# Mutating a nanobody against a halobacterial hydrolase

Our target is a HAD-superfamily hydrolase from Halobacteria: MTELDAVVFDLDSTLCVSTQDDEAIHRAIFERTGIPAFFEPADLHAIDWSALPEAGSERAHYENMYRAVAREVGADPDHAPALAEATVEVMDPAAVAFREGAADALAYARDRYDLALLTNGSEDSQLPKVERLGVADCFETAVCCGPGTGIESKPHPEPFERALDALGTAPERTAYVGDRHDGDVVGAHAAGMRSVWVPTGVPGRDHPEDPDPAPTHRLDGMNELVDIL

Our starting nanobody, numbered sequentially along its chain, is: EVQLVESGGGLVQPGGSLRLSCAASGYIFRIGDMGWYRQAPGKGREFVAAIDRGGGTDYADSVKGRFTISRDNSKNTVYLQMNSLRAEDTAVYYCAADPFGDGDFDYWGQGTQVTVSS

Computed backbone of the complex, before any changes:
Amino acid sequence: MTELDAVVFDLDSTLCVSTQDDEAIHRAIFERTGIPAFFEPADLHAIDWSALPEAGSERAHYENMYRAVAREVGADPDHAPALAEATVEVMDPAAVAFREGAADALAYARDRYDLALLTNGSEDSQLPKVERLGVADCFETAVCCGPGTGIESKPHPEPFERALDALGTAPERTAYVGDRHDGDVVGAHAAGMRSVWVPTGVPGRDHPEDPDPAPTHRLDGMNELVDIL
Amino acid sequence: EVQLVESGGGLVQPGGSLRLSCAASGYIFRIGDMGWYRQAPGKGREFVAAIDRGGGTDYADSVKGRFTISRDNSKNTVYLQMNSLRAEDTAVYYCAADPFGDGDFDYWGQGTQVTVSS
Repeated sequence: MTELDAVVFDLDSTLCVSTQDDEAIHRAIFERTGIPAFFEPADLHAIDWSALPEAGSERAHYENMYRAVAREVGADPDHAPALAEATVEVMDPAAVAFREGAADALAYARDRYDLALLTNGSEDSQLPKVERLGVADCFETAVCCGPGTGIESKPHPEPFERALDALGTAPERTAYVGDRHDGDVVGAHAAGMRSVWVPTGVPGRDHPEDPDPAPTHRLDGMNELVDIL
Repeated sequence: EVQLVESGGGLVQPGGSLRLSCAASGYIFRIGDMGWYRQAPGKGREFVAAIDRGGGTDYADSVKGRFTISRDNSKNTVYLQMNSLRAEDTAVYYCAADPFGDGDFDYWGQGTQVTVSS
């Protein structure tokens, strides 16, 4: 795009992906404690979560969970304190890695445009991901929006307007790069920005076959971003 | 994998109240953001309310002042208190979870029917 001054990036599923899921967390906990696994993740559906005791902390909540699942499967509940402590230590909301092609695309854009980050989620959840990726110095600003932030969620125009104001760029000279149609493309379009849609291809995510509004560009991967910037 | 089960739907007269519950189960190390969406017959799914891990809330304009979202982290449960119900609130209500707080509600319940009629 020869008419751009700035690029605004979504974070999750655009620049990075989570490296933790239930199977990964399950393995990490039992590896960390050295306790032989005595239940499968699916066994957690068999306990009565509504009957768990009150918990004053995340650790106490997980301890209650581990006692309940141990009883459900006929195992020793005395492992619960150690498993709960390991769970708190393993839980890492910033356990992210770059999406394939994203690190190179970001480096290319950094050399050529003013950059901003615009992401749903609180600063407490999102900024640690930026730090983990080592890319905080790439962005003029990071706009975190949604519940509890005082800023409306995407696709509302407010967060897009805040990013544009911080960059000091006209909407029509700013590209927004994101993976979802319902938040990223719709929001960028409503704000008068150019939209670059990079869907993940994961089943069940919002990636309509005939998107309306249509993105300015639709890419198959982040590696293709350099071809249109 | 996370499973979500809604309850509390039903038939109610205009101006009435209902309280929906959503219990999350599975390997949920963090209940990040939770939300409620709804889908009326012949319409797309629309946002109703969301609550983050720290208790910050957001609401669709159409429900502000009538609906309240809350959570009990000890029980992995989120609630939607619906007051002053109107015919246009008739829909299937879905609980959704974003356990990583990334703005992507990837886990969905089966839905519970709310019908507001005389």

Every structure here is a computer model, and every effect on binding is a prediction from scoring those models, not a measurement.

## Trial 1: Phe100Ile

We begin in the binder's CDR3, where Phe100 rests against target Gln20. With isoleucine there, the design is inferior by the score, so the starting sequence remains the current lead.

Ile100 only grazes target Ser18 and Lys129, and binder Asn76 loses its hydrogen bond to target His61. The shorter, branched side chain probably cannot cover the surface that the flat ring does.

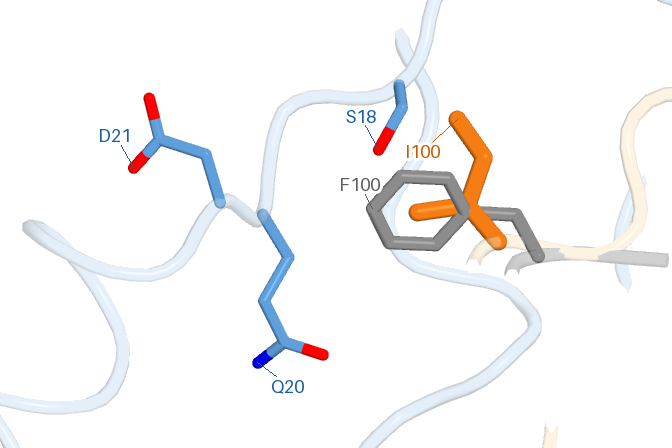
Phe100Ile beside target Ser18, Gln20 and Asp21, with the old side chain gray, the new one orange and target residues blue. The close-ups each come from a single predicted structure, whose polar contacts are dashed; the discussion ignores those that don't recur across predictions.

## Trial 2: Arg30Phe + Asp58Glu

Arg30 in CDR1 brushes target Glu58 and Tyr62. Asp58 in CDR2 lies against target Pro147, near the similarly charged Glu152. This pair is superior by the score and becomes the current lead.

Phe30 makes the same faint contacts, while the binder's new Glu58 adds a hydrogen bond to target Ser153. Glutamate's extra methylene plausibly supplies the reach, though we cannot divide the credit between the mutations.

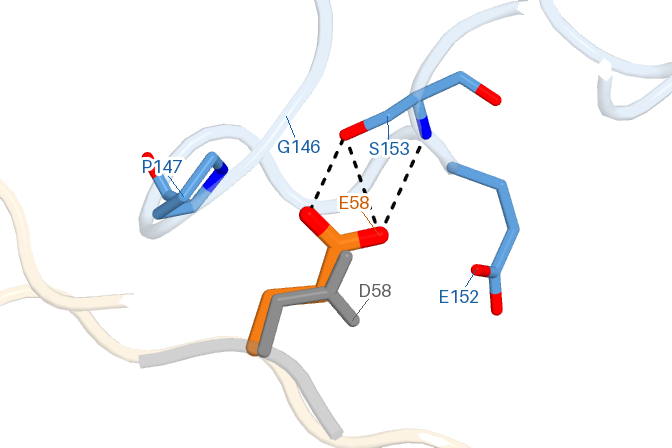
Asp58Glu with target Gly146, Pro147, Glu152 and Ser153.

## Trial 3: Gly26Arg + Gly103Phe

Now take two glycines. Gly26 in CDR1 skims target Asp22, Leu44, His45 and Trp49, and Gly103 in CDR3 hydrogen-bonds through its backbone to target Asn120. By the score, the variant is far inferior to the current lead.

The model cannot place it reliably, so we have no new contacts to read. Either site may lack room for a large side chain, or may need glycine's backbone freedom.

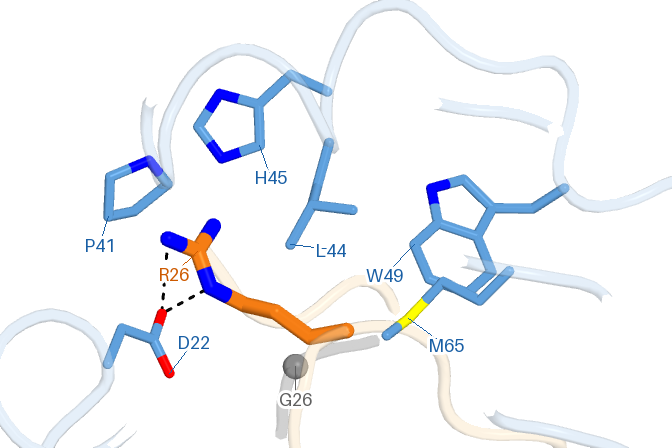
Gly26Arg among target Asp22, Leu44, His45 and Trp49.

## Trial 4: Gly26Ile + Tyr27Asp

Here the lightly engaged Gly26 changes along with its CDR1 neighbour. Tyr27 nestles among target Asp22, Ile25, His26, Ile29, Leu44, Met65 and Tyr66, and hydrogen-bonds to His26. The score rates this pair far inferior, and it is dropped.

Again, no dependable binding arrangement emerges. Aspartate would put a small, charged group in a largely hydrophobic pocket beside target Asp22, which looks costly, although Ile26 could also be responsible.

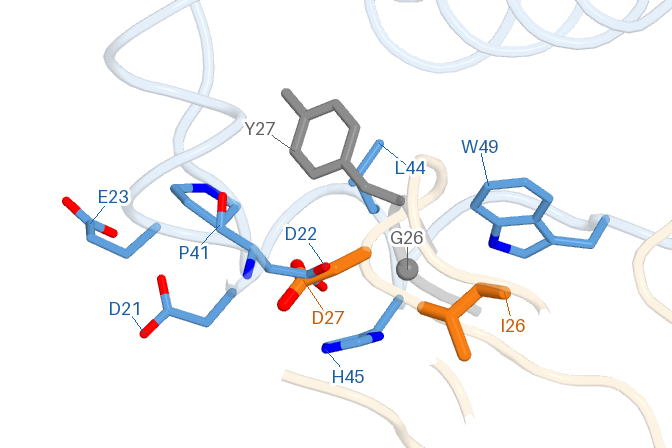
Gly26Ile + Tyr27Asp, laid onto the earlier design's pose, near target Asp22, Leu44, His45 and Trp49.

## Trial 5: Tyr27Phe + Asp102Phe

Binder Tyr27, the hydrogen-bond partner of target His26, becomes phenylalanine. So does Asp102 in CDR3, which touches target Asp12 and forms a salt bridge with Arg205. The result is far inferior by the score, and the current lead stands.

The modelled placement is too uncertain to interpret. Losing the tyrosine hydroxyl may matter, as may adding a bulky, nonpolar ring in the polar surroundings of position 102.

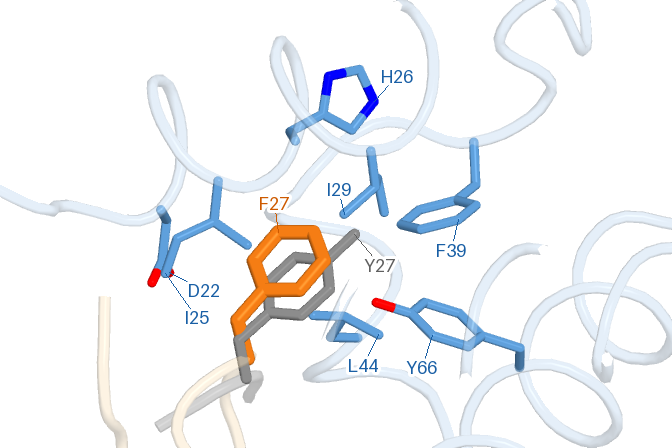
Tyr27Phe among target Asp22, Ile25, His26, Ile29 and Leu44.

## Trial 6: Ala50Ile + Phe100Tyr

Ala50 in CDR2 sits against target Pro147. Binder Phe100 now contacts target Ser18 and Gln20, with a backbone hydrogen bond to Lys129. This combination proves inferior by the score and is set aside.

Ile50, though larger, hardly meets Pro147. Tyr100 keeps Ser18 and picks up target Asp21, but gives up Gln20 and Lys129. As in the first trial, binder Asn76 loses its bond to target His61. Perhaps the added bulk at either site nudges the loops out of their fit.

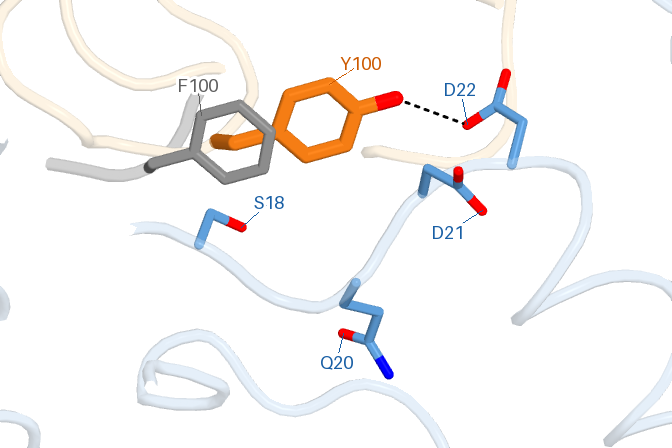
Phe100Tyr with target Ser18, Gln20, Asp21 and Asp22.

## Trial 7: Asp102His

What happens when binder Asp102, next to target Asp12 and salt-bridged to Arg205, changes alone? Histidine is superior by the score, and this design takes over as the current lead.

The salt bridge goes, but His102 leans on target Ser18 and hydrogen-bonds to it. Elsewhere, binder Lys64 gains a salt bridge to target Glu152. A likely reading is that histidine offers a polar ring while removing a negative charge from beside Asp12.

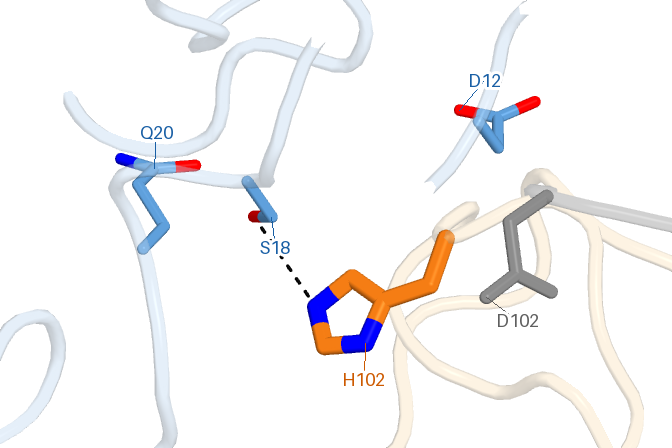
Asp102His near target Asp12, Ser18 and Gln20, with the old binder laid onto the new pose.

## Trial 8: Asp52Gln + Arg53Pro

Back in CDR2, Asp52 touches target Pro147, and Arg53 forms a salt bridge with target Glu58. By the score the double mutation is inferior, so it goes no further.

Gln52 keeps its contact and adds a hydrogen bond to the Pro147 backbone. However, Pro53 finds no lasting partner, and binder Ala50 leaves Pro147. The lost charge pair, or proline's constraint on the loop, probably outweighs the new bond.

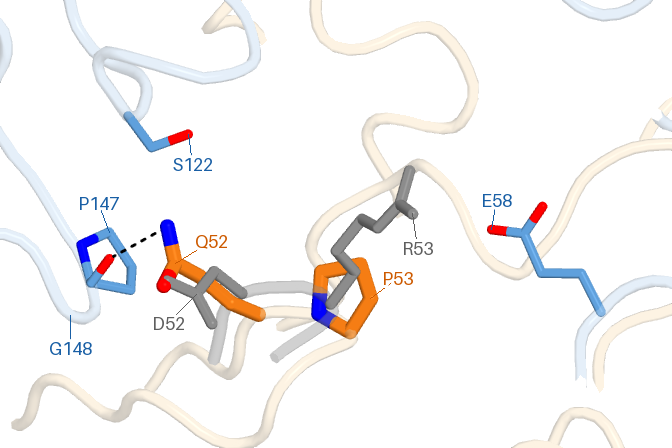
Asp52Gln + Arg53Pro with target Glu58, Ser122, Pro147 and Gly148.

## Trial 9: Tyr27Lys + Asp52Ser

This trial replaces binder Tyr27, in its pocket by target His26, and binder Asp52, on target Pro147. The variant comes out far inferior by the score, leaving the current lead in place.

Lys27 makes a salt bridge to target Asp22, but the pocket contacts vanish, Ser52 holds nothing consistently, and the binder shifts. It seems that a charge pair cannot replace a well-seated ring, though Ser52 may share the blame.

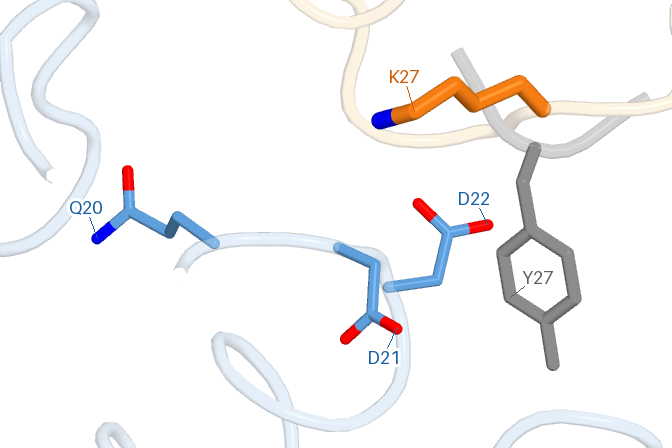
Tyr27Lys near target Gln20, Asp21 and Asp22, with the old binder laid onto the new pose.

## Trial 10: Ile51Tyr + Gly56Gln

Both of these CDR2 residues lightly brush target Pro147, and Gly56 also reaches Gly148. The score marks the pair as far inferior, and neither mutation is kept.

Tyr51 has no stable contact, Gln56 only skims Gly148, and binder Glu58 comes off target Gly146. These modest changes do not explain so large a drop, although the larger side chains might distort the loop.

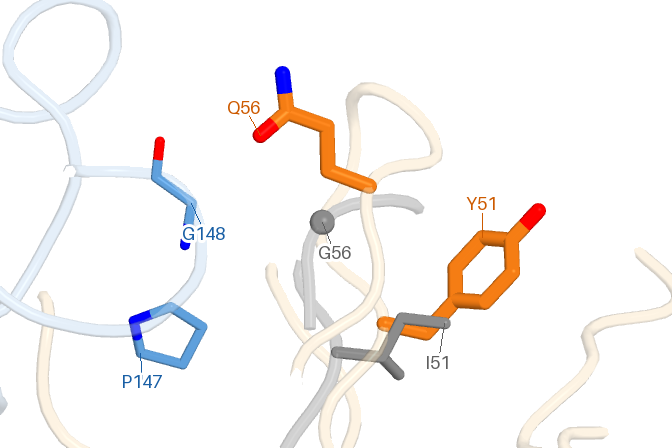
Ile51Tyr + Gly56Gln beside target Pro147 and Gly148.

## Trial 11: Phe29Ile + Ile31Arg

In CDR1, Phe29 lies against target Met91, and Ile31 against target Pro93. The variant is about level by the score, so the current lead is unchanged.

Ile29 lets go of the target, while Arg31 turns to target Glu58 and forms a salt bridge. The electrostatic gain may roughly offset the lost hydrophobic contacts.

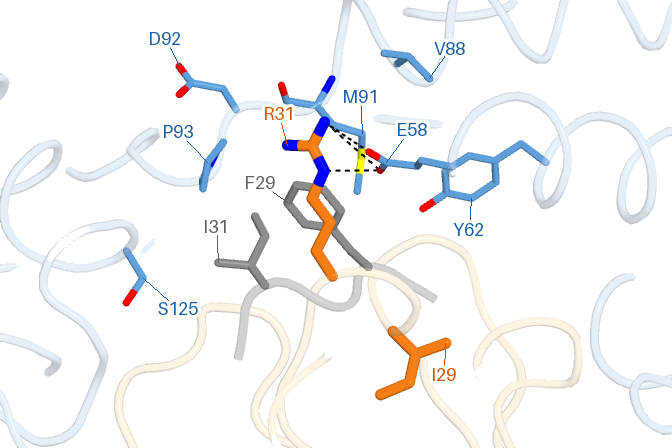
Phe29Ile + Ile31Arg with target Glu58, Tyr62, Met91 and Pro93.

## Trial 12: Asp33Trp + Thr57Tyr

Asp33 in CDR1 contacts target Pro147, while Thr57 in CDR2 just reaches Pro147 and Gly148. Making both aromatic gives a design that is far inferior by the score, and it is discarded.

Trp33 covers Pro147 and Gly148, but Tyr57 has no regular partner. Binder Asp52 and Glu58 also lose their contacts with target Pro147 and Gly146, respectively. The rings may be crowding CDR2 off this loop.

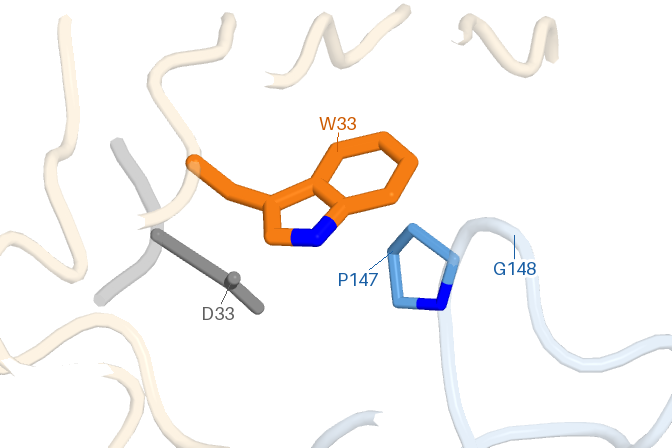
Asp33Trp beside target Pro147 and Gly148.

## Trial 13: Ile28Thr + Asp33Asn

Ile28 in CDR1 makes glancing contact with target Tyr62 and Met91, and binder Asp33 still sits on target Pro147. By the score this pair is superior, and both mutations join the current lead.

Thr28 remains peripheral, now also grazing target Asp22 and Ile25, and Asn33 has no persistent contact. The contacts offer no clear explanation. Shedding a poorly buried hydrophobic group or a negative charge might help, but neither mutation is tested alone.

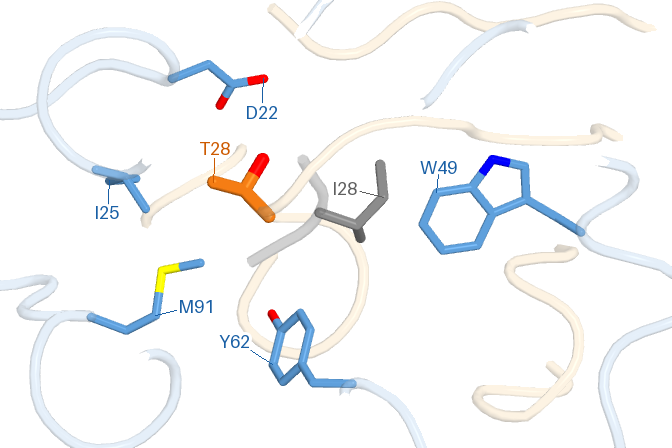
Ile28Thr with target Asp22, Ile25, Trp49, Tyr62 and Met91.

## Trial 14: Phe100Ile + His102Asn

In the current lead's CDR3, Phe100 lies against target Gln20, Ile25 and Pro93, and His102 against target Asp12 and Lys129. Replacing both is far inferior by the score, so they stay.

Ile100 only skirts target Ser18, Ser125 and Lys129, echoing the first trial. Asn102 retains Asp12 but loses Lys129. Losing the phenyl ring probably hurts again, and histidine may contribute more than simply lacking a negative charge.

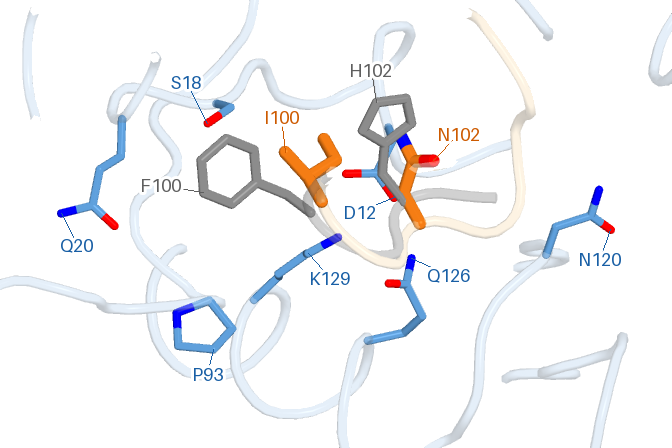
Phe100Ile + His102Asn with target Asp12, Ser18, Gln20, Pro93 and Lys129.

## Ile28Thr + Arg30Phe + Asp33Asn + Asp58Glu + Asp102His

The best design overall comes from trial 13 and carries these five mutations. It is far superior to the start by the score, and its interface is predicted with confidence.

Its sequence is: EVQLVESGGGLVQPGGSLRLSCAASGYTFFIGNMGWYRQAPGKGREFVAAIDRGGGTEYADSVKGRFTISRDNSKNTVYLQMNSLRAEDTAVYYCAADPFGHGDFDYWGQGTQVTVSS

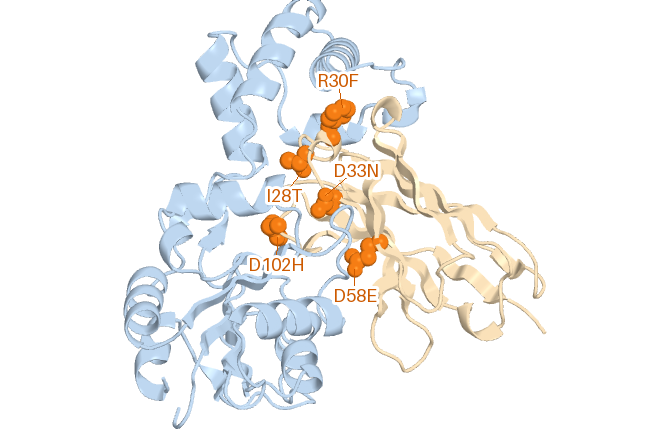
The whole final complex, with the target pale blue, the binder pale orange and side chains that differ from the start as orange spheres.

So what does this target want from a binder? The predictions favor two aromatic anchors: Tyr27 in the pocket between target helices, hydrogen-bonded to His26, and Phe100 against target Gln20. Every variant replacing either is inferior, although only Phe100 is ever changed alone.

Around those anchors, they favor histidine at binder position 102, near target Asp12. With less certainty, they favor glutamate at 58 to reach target Ser153 and arginine at 53 to pair with target Glu58. Binder Thr28, Phe30 and Asn33 are supported only as members of pairs. The model also relies on binder residues that go untested: Ser25 and Asn73 through Asn76 supply framework hydrogen bonds, and Asp106 bridges to target Arg180 and Arg205.

The predictions argue against charged residues at binder position 27, large side chains in place of Gly26 or Gly103, proline at 53, and extra bulk facing target Pro147 and Gly148. All of those warnings come from paired mutations. Across the trials, a new hydrogen bond or salt bridge is not enough to improve predicted binding when the surrounding fit is lost.